Antibody mutations at an arginine-rich site on YoeB

An arginine on a helix of the target, the endoribonuclease YoeB from Bacilli, reached in among the heavy-chain loops of this antibody Fv. More basic residues followed it along the helix, and a phenylalanine lay on a nearby strand. Structures and outcomes alike were computed rather than measured, so every effect on binding should be read as a prediction.

Target sequence: MSVWKVRAHRVIRKEHIPLLEKAGLKKDFDEIVEALKENPFANIRRQEKLSPKSRGLYSMRINNKHRVVYSINKKDKEVTIFAAWSHYEKNMPKS

Starting binder: VH: QVQLVQSGAEVKKPGASVKVSCKASGYIFTDYDIDWMRQAPGQGLEWMGWIQTELGASTYADKFQGRVTFTLDTSISTAYMELSRLRSDDTAVYYCARPESVIDLNVFDYWGQGTLVTVSS VL: DVVMTQSPLSLPVTLGQPASISCRSSQSLLDSFGRNLLHWYLQKPGQSPQLLIYLASNRASGVPDRFSGSGSGTDFTLKISRVEAEDVGVYYCMQDLTSPTTFGQGTKLEIK

The two are predicted to dock like this:
């Protein structure tokens, strides 16, 4: 098993995980986390690189509404999760 | 050396808006979030929310939802907090702070110097 | 919201004597990994807050060893073994378990 460290923005613990638990989606979130630990480049759950691609952000879908948004640091073998609820990335500046 | 420098004191009338700036230096701005707190005279600290500098996304405490907006200008490493429809009980010192890490914890290791906003008729 | 309650709110102390500040939360601050998500800050007169203790018991960088934190769950204590003049200010506990982040009311430590 490949060893990638998966770490998460504090919004995940403080806000998104409680929402996912209430919605019955915590198991799907946990499966994504386990997949990211093994291979963050796995082509599962409609993985995509988000625009603008220069930001180096990726997503995997939890369901039709919600996605996990993350970055990959190849040098340190780390994944950082920034969002796990709705299209949280829609709050990003457009320009 | 990490530093957060805020804009100067403001005096406002009820119903107006205020925009406080927080200029960061000494680190890569998009590697750390900015949190906003306030402290009314003689009172304790109150958390207002944060903005993720990586995504530009904000979380607001429910109390301020609809009245506060956090924005960024990453070209000058500056975060802004705008509070609208000011009331006299919004009189406070407003602080920006950087969490030690974006990961997991709200451990605020660097704070701005504070900005006094006085709301009076 | 998690309510944080500090006592005492005013703490006059003689130089060189110990001081103790209590912080109680309205719900347990233990997370699923056994960490107590409770931090302490000191706000010296005319200054911004500064981190003192994190995760209930870990001293922040540069904090003297006369400061110690203890407690678990809902009850936490900050102790100063020998109060010095530079310790004057307002001490705040802060919970880091849930949004919104909330602080205690503050304990003003003064030299009498």
């Amino acid at each position: 098993m490949s060893v990638w460290k998966v770490r998460a923005h504090r919004v995940i613990r403080k806000e998104h995980i409680p929402l996912l638990e209430k919605a019955g989606l915590k198991k799907d979130f946990d499966e994504i986390v386990e997949a990211l630990k093994e291979n963050p480049f796995a082509n599962i759950r409609r993985q995509e690189k988000l625009s603008p691609k220069s930001r180096g952000l990726y997503s995997m879908r939890i369901n039709n509404k919600h996605r996990v948004v993350y970055s990959i640091n190849k040098k340190d073998k780390e994944v950082t999760i920034f969002a796990a609820w709705s299209h949280y990335e829609k709050n990003m500046p457009k320009s | 050396q990490v530093q957060l420098v805020q804009s100067g004191a403001e005096v406002k009338k009820p119903g107006a808006s205020v925009k406080v700036s927080c200029k960061a230096s000494g680190y890569i701005f998009t590697d750390y979030d900015i949190d906003w707190m306030r402290q009314a005279p003689g009172q304790g600290l109150e958390w207002m929310g944060w903005i993720q500098t990586e995504l530009g996304a904000s979380t607001y405490a429910d109390k301020f939802q609809g009245r506060v907006t956090f924005t960024l200008d990453t070209s000058i490493s500056t975060a802004y907090m705008e509070l609208s429809r000011l009331r006299s009980d919004d009189t406070a010192v407003y602080y920006c702070a950087r969490p030690e890490s974006v990961i997991d914890l709200n451990v605020f290791d660097y704070w701005g110097q504070g900005t006094l906003v006085t709301v009076s008729s | 919201d998690v309510v944080m309650t500090q006592s005492p709110l005013s703490l006059p102390v003689t130089l060189g004597q110990p001081a103790s500040i209590s912080c109680r939360s309205s719900q347990s601050l233990l997370d699923s990994f056994g960490r107590n998500l409770l931090h302490w800050y000191l706000q010296k007169p005319g200054q911004s807050p500064q981190l003192l203790i994190y995760l209930a018991s870990n001293r922040a960088s540069g904090v003297p060893d006369r400061f110690s934190g203890s407690g678990s769950g809902t009850d936490f204590t900050l102790k100063i073994s020998r109060v010095e003049a530079e310790d004057v200010g307002v001490y705040y506990c802060m919970q880091d378990l849930t949004s919104p982040t909330t602080f205690g009311q503050g304990t003003k430590l003064e030299i009498k």

Binder residues carry HC (heavy chain) or LC (light chain), and all others belong to the target. Numbering is sequential along each chain and follows no antibody scheme.

At the start, target Arg10 formed salt bridges with HC Asp33 and HC Asp35, while HC Trp50 lay against His9, Arg10, Val11 and Lys14. Each mutant was built from, and compared with, the best design so far, called the incumbent.

Mutant 1. HC Ser58Thr and HC Ile103Ser were made together. The serine, in CDR-H2, had grazed Tyr88, and the isoleucine, in CDR-H3, had rested on Arg7 and Ala8. The pair impaired predicted binding. The mutant could not be placed reliably on the target, so its contacts were unknown. Lost isoleucine packing was a plausible cause, but neither mutation was tested alone.

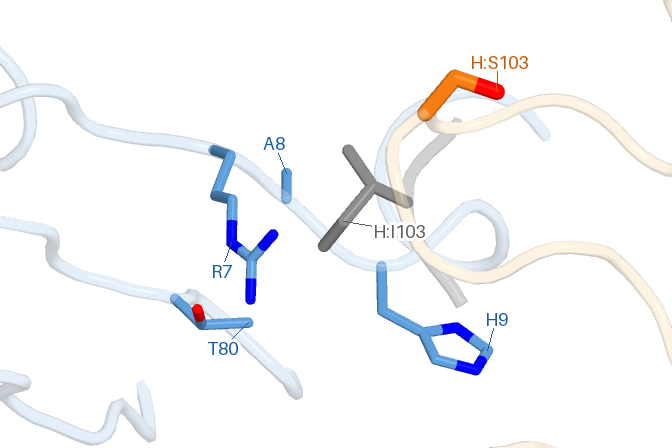
HC Ile103Ser laid onto the earlier design's pose, with the old side chain gray, the new one orange, and target Arg7, Ala8, His9 and Thr80 blue. Here and below, any dashes link polar atoms that lie close in one sampled model; the description keeps to bonds found in a majority of the models.

Mutant 2. HC Ala57Val enlarged a CDR-H2 residue that had packed against Tyr88. The modeled complex was likely no tighter or looser than the incumbent's. The valine leaned on Asn91 instead, and HC Ile103 lost its packing with Ala8. The added bulk apparently rearranged contacts without a net gain.

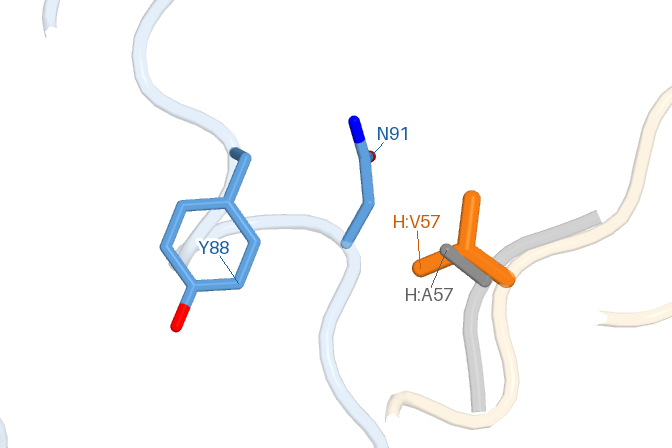
HC Ala57Val with target Tyr88 and Asn91.

Mutant 3. HC Gly56Leu added a side chain where CDR-H2 had only brushed Asn91 and Pro93. This variant was predicted to bind about as well as the incumbent. The leucine settled against Pro93, a contact perhaps too peripheral to matter.

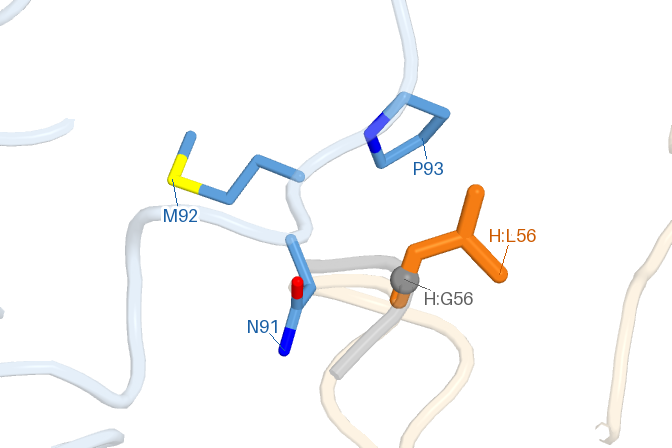
HC Gly56Leu with target Asn91, Met92 and Pro93.

Mutant 4. HC Gly56Glu put an acid at the same position, beside Asn91 and Pro93. Following the mutation, computed binding was unchanged. The glutamate found no lasting partner. Since both a greasy and a charged side chain were tolerated, the position probably had open solvent around it.

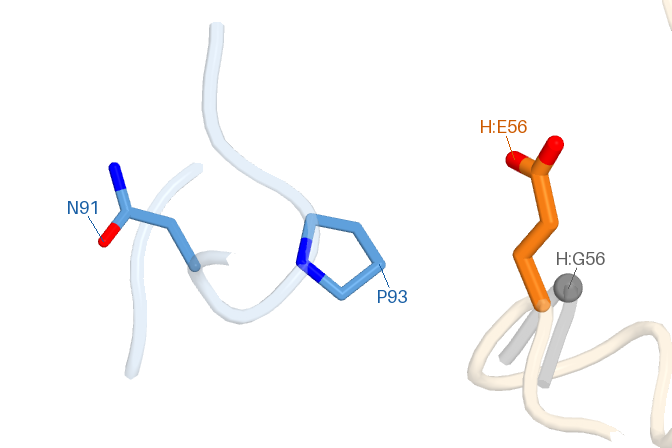
HC Gly56Glu with target Asn91 and Pro93.

Mutant 5. HC Glu54Ile replaced a CDR-H2 glutamate that had lain against Phe82 and hydrogen-bonded to Arg55 through its backbone. Predicted affinity improved greatly, and this mutant became the incumbent. The isoleucine kept both contacts and also packed against Leu57. A branched hydrocarbon probably suited this nonpolar patch better than a carboxylate, which is costly to strip of water. Elsewhere, LC Arg35 no longer sat near the like charge of Arg13, though LC Asp96 lost its salt bridge to Arg13 and LC Thr101 its hydrogen bond to Lys14.

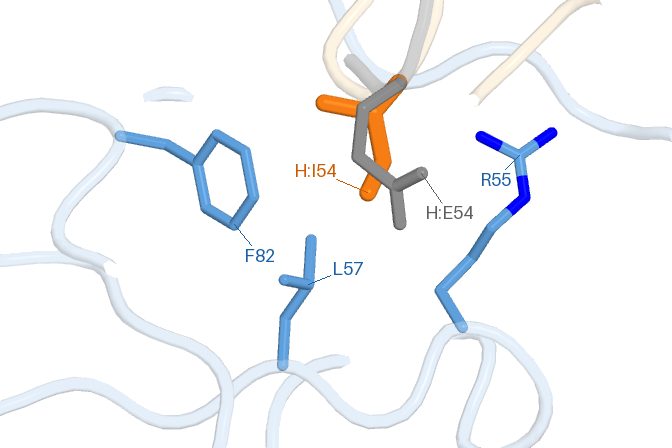
HC Glu54Ile with target Arg55, Leu57 and Phe82.

Mutant 6. HC Asp35Glu and HC Asn106Ser both altered the surroundings of Arg10. The CDR-H1 aspartate had formed a salt bridge with it, while the CDR-H3 asparagine had packed against it and hydrogen-bonded to it and to Lys14. The pair improved predicted binding and was carried forward. The glutamate kept the bridge, and the serine kept the bond to Arg10. HC Ile103 gained backbone hydrogen bonding to Arg10, while HC Asp104 lost its salt bridge to Arg13. Arg10 may have been better seated, but this comparison alone could not assign the credit.

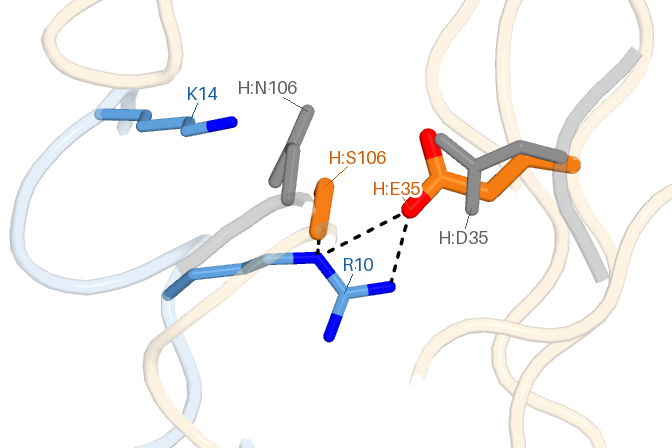
HC Asn106Ser and HC Asp35Glu with target Arg10 and Lys14.

Mutant 7. LC Thr101Asp introduced an acid where CDR-L3 had lightly touched Lys14. The predicted complex was likely no different in strength from the incumbent's. The aspartate did form a salt bridge with Lys14, but the attraction may only have repaid the cost of taking both charges out of water.

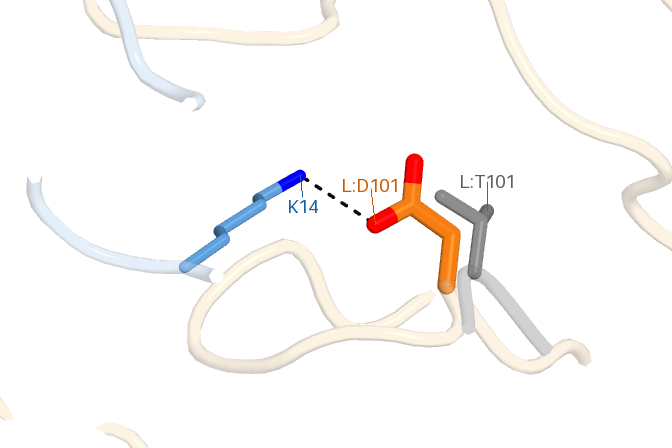
LC Thr101Asp with target Lys14.

Mutant 8. HC Leu105Asp changed a CDR-H3 leucine that had made only glancing contact with Arg10 and Arg13. The variant was predicted to bind far worse. The aspartate engaged neither arginine steadily. Backbone hydrogen bonding to Arg10 passed from HC Ile103 to HC Val102, which also packed against His9. That shift suggested the leucine had helped shape the loop despite hardly meeting the target.

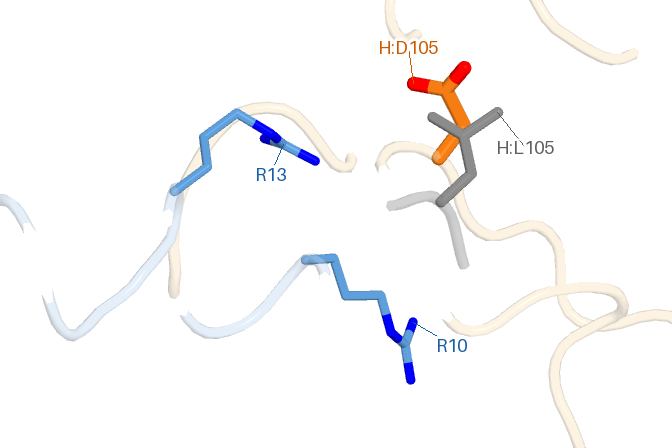
HC Leu105Asp with target Arg10 and Arg13.

Mutant 9. LC Ser99Thr added a methyl group to a CDR-L3 serine that had touched and hydrogen-bonded to Glu15. Afterward, the complex showed unchanged predicted binding. The threonine preserved those contacts and also rested on Lys14. The shared hydroxyl presumably did the useful work, with the extra packing adding little.

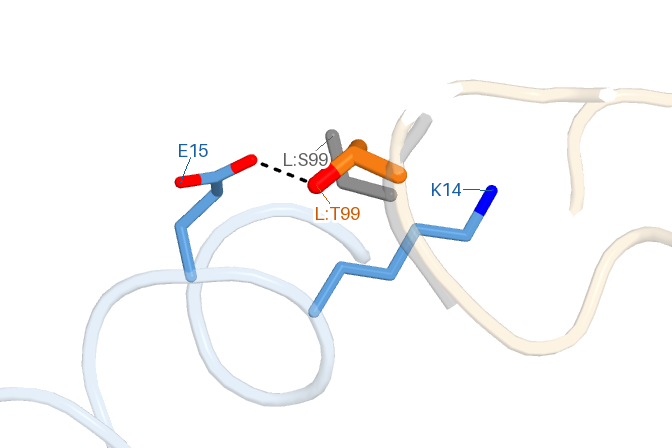
LC Ser99Thr with target Lys14 and Glu15.

Mutant 10. HC Ser106Tyr put a large aromatic ring in place of the serine that had hydrogen-bonded to Arg10. Predicted affinity fell far below the incumbent's. No dependable arrangement of the complex emerged, so contacts could not explain the result. The ring may simply have been too big for the space beside Arg10.

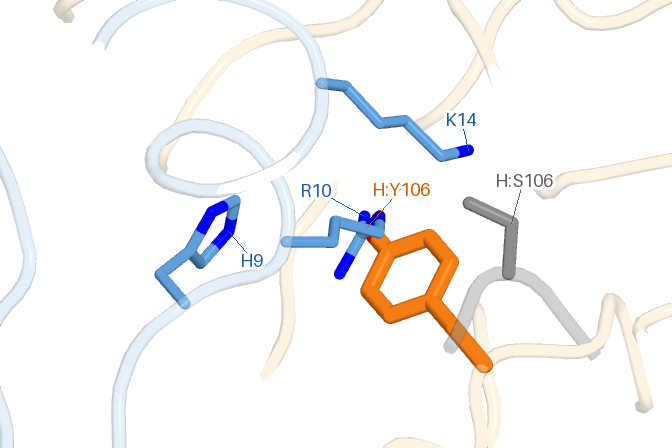
HC Ser106Tyr laid onto the earlier design's pose, with target His9, Arg10 and Lys14.

Mutant 11. LC Leu97Lys altered a CDR-L3 residue whose backbone had hydrogen-bonded to Arg13. The mutation impaired modeled binding. That bond survived, and HC Asp104 regained its salt bridge with Arg13, so the contacts did not account for the decline. Added positive charge near a basic helix was one possible cause.

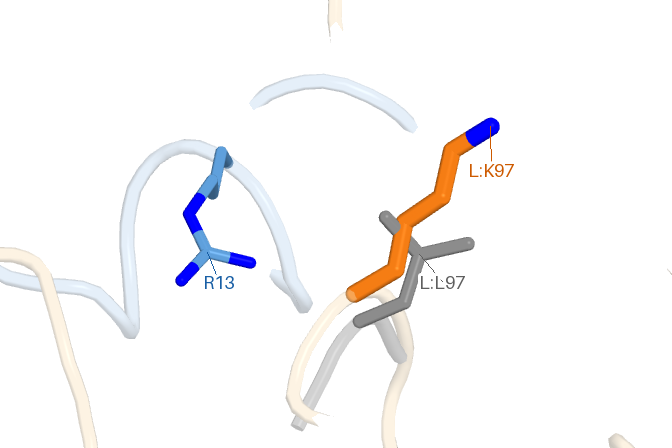
LC Leu97Lys with target Arg13.

Mutant 12. HC Asp33Ala replaced a CDR-H1 aspartate that had paired with the charge of Arg10 while touching and hydrogen-bonding to His9. The modeled complex was likely far looser than the incumbent's. The alanine scarcely reached either residue, and HC Trp50 lost its packing with His9. New contacts elsewhere, including a hydrogen bond from HC Thr59 to Glu15, apparently could not replace a carboxylate serving both histidine and arginine.

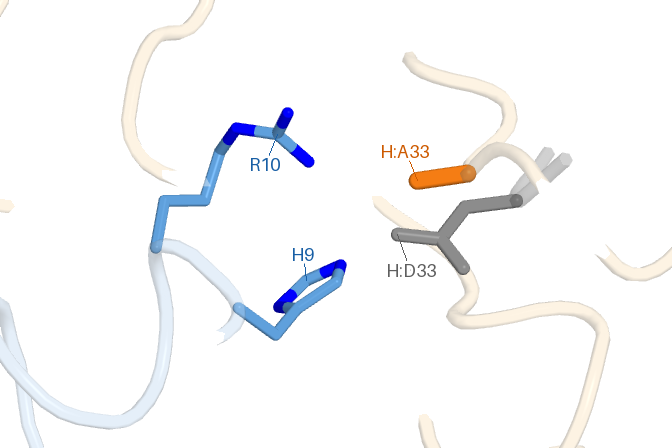
HC Asp33Ala with target His9 and Arg10.

Mutant 13. HC Gln52Asn shortened a CDR-H2 side chain that had lain against His9 and hydrogen-bonded to the backbone of Phe82. The variant was predicted to bind worse. The asparagine only skimmed both residues. Its amide was the same, but with one methylene fewer it probably lacked the reach.

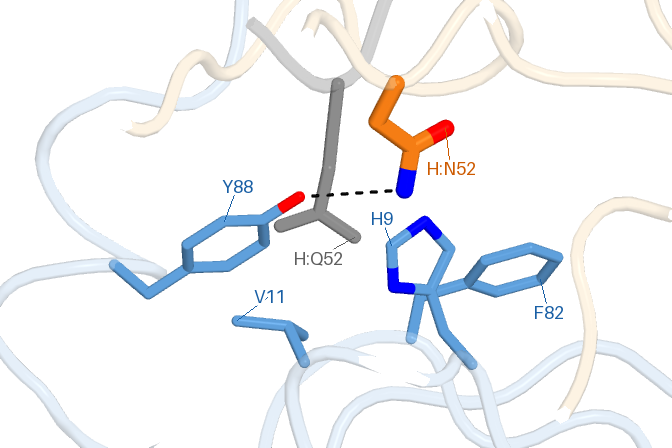
HC Gln52Asn with target His9, Val11, Phe82 and Tyr88.

Mutant 14. LC Asp96Gly changed a CDR-L3 residue that had made a salt bridge with Lys14 and, through its backbone, a hydrogen bond to Arg13. Following the mutation, computed binding was severely impaired. Both interactions vanished, as did the main-chain bond between HC Ile103 and Arg10. Because backbone contacts suffered too, glycine may have loosened the loop as well as removing the charge.

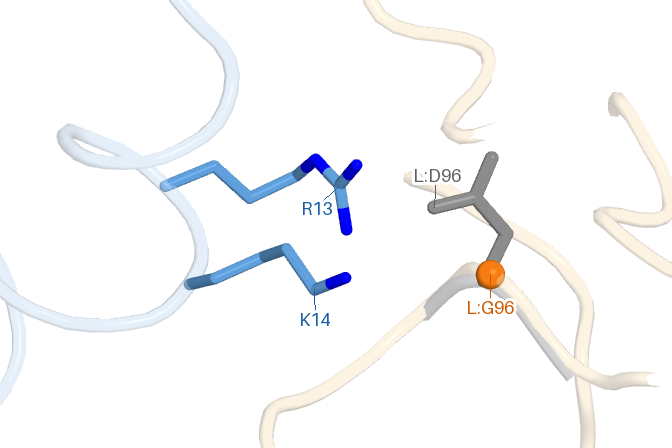
LC Asp96Gly with target Arg13 and Lys14.

Mutant 15. HC Asp33Gly was combined with HC Leu105Asp. The original aspartate had engaged His9 and Arg10, and the leucine had grazed Arg10 and Arg13. Predicted affinity was greatly diminished. The binder shifted on the target, and HC Trp50 came away from Arg10 and Lys14. The glycine offered only a backbone hydrogen bond to His9, and the new aspartate held no steady contact. An acid in CDR-H3 apparently could not stand in for the one in CDR-H1, although each mutation's share was unclear.

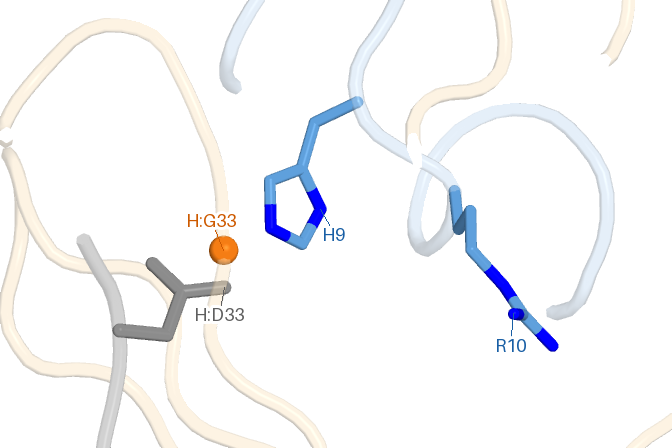
HC Asp33Gly with target His9 and Arg10.

Mutant 16. HC Glu35Asp restored the starting residue where the glutamate had formed a salt bridge with Arg10. The mutation improved predicted binding, and this mutant became the incumbent. The aspartate kept the bridge and HC Ser106 gained a hydrogen bond to Lys14, although HC Leu55 and HC Ile103 gave up some backbone bonding. The shorter acid probably fitted better beside Arg10. This mutant differed from mutant 5 only by HC Asn106Ser, which pointed to the serine as the source of the gain in mutant 6.

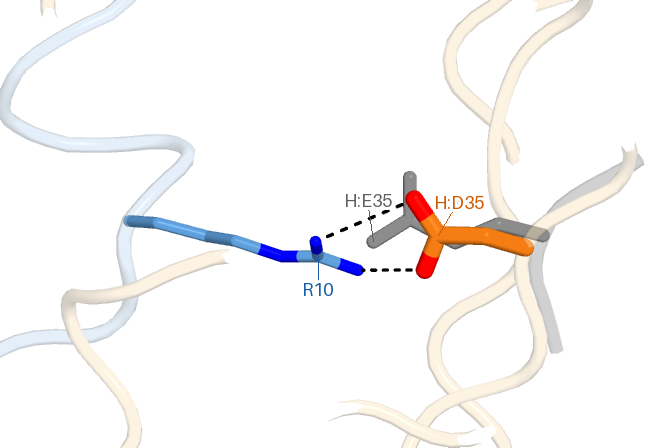
HC Glu35Asp with target Arg10.

Mutant 17. HC Gln52Tyr and HC Ala57Leu both added bulk to CDR-H2. The glutamine had touched His9 and bonded to the Phe82 backbone, while the alanine by then had no consistent contact. The predicted complex was likely far looser than the incumbent's. The tyrosine packed against His9 and Phe82 without the hydrogen bond, the leucine met Tyr88 and Asn91, and HC Asp33 lost its packing with His9. The missing bond or crowding may have outweighed the new packing, but neither mutation was isolated.

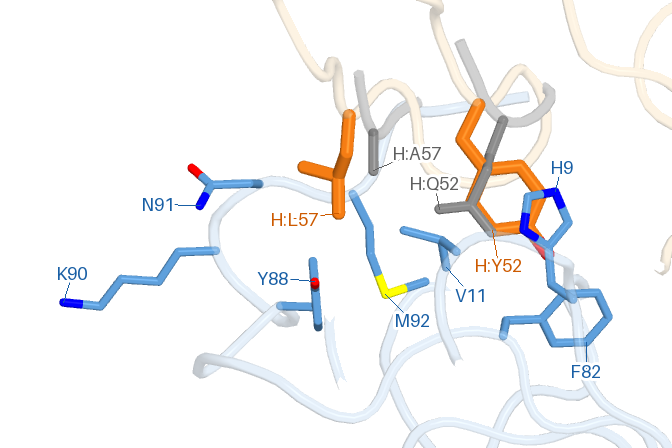
HC Gln52Tyr and HC Ala57Leu with target residues including His9, Phe82, Tyr88 and Asn91.

The best design overall was mutant 16, which differed from the start by HC Glu54Ile and HC Asn106Ser. It was predicted to bind far better than the starting binder, and its interface was modeled with confidence.

Final binder: VH: QVQLVQSGAEVKKPGASVKVSCKASGYIFTDYDIDWMRQAPGQGLEWMGWIQTILGASTYADKFQGRVTFTLDTSISTAYMELSRLRSDDTAVYYCARPESVIDLSVFDYWGQGTLVTVSS VL: DVVMTQSPLSLPVTLGQPASISCRSSQSLLDSFGRNLLHWYLQKPGQSPQLLIYLASNRASGVPDRFSGSGSGTDFTLKISRVEAEDVGVYYCMQDLTSPTTFGQGTKLEIK

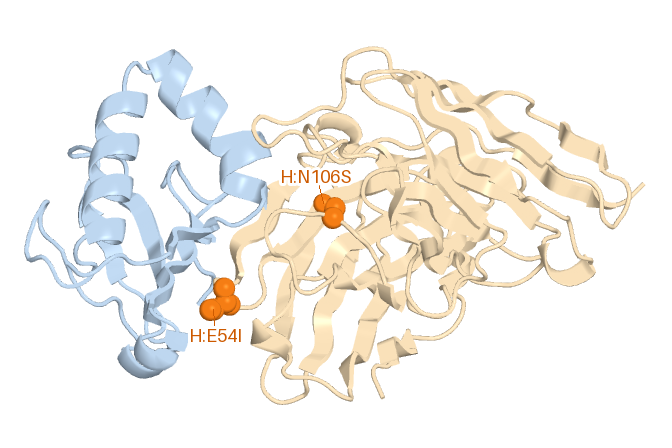
The whole final complex, with the target pale blue, the binder pale orange and the side chains that differ from the start as orange spheres.

Against the basic helix, the predictions favored precisely placed acids: HC Asp33 for His9 and Arg10, HC Asp35 rather than glutamate for Arg10, and LC Asp96 for Lys14. They also favored the small, polar HC Ser106 beside Arg10, the nonpolar HC Ile54 on Leu57 and Phe82, and the long amide of HC Gln52 reaching the Phe82 backbone. HC Trp50, which was never varied, and HC Ile103 supplied further packing, while HC Leu105 seemed to support its loop.

The predictions disfavored removing the acid at HC 33 or LC 96, shortening HC 52, and placing tyrosine at HC 106, aspartate at HC 105 or lysine at LC 97. The single mutations tried at HC 56, HC 57, LC 99 and LC 101 made little difference. Extra negative charge alone earned nothing at this basic site; the predicted gains came from matching each side chain's size and polarity to the surface it faced.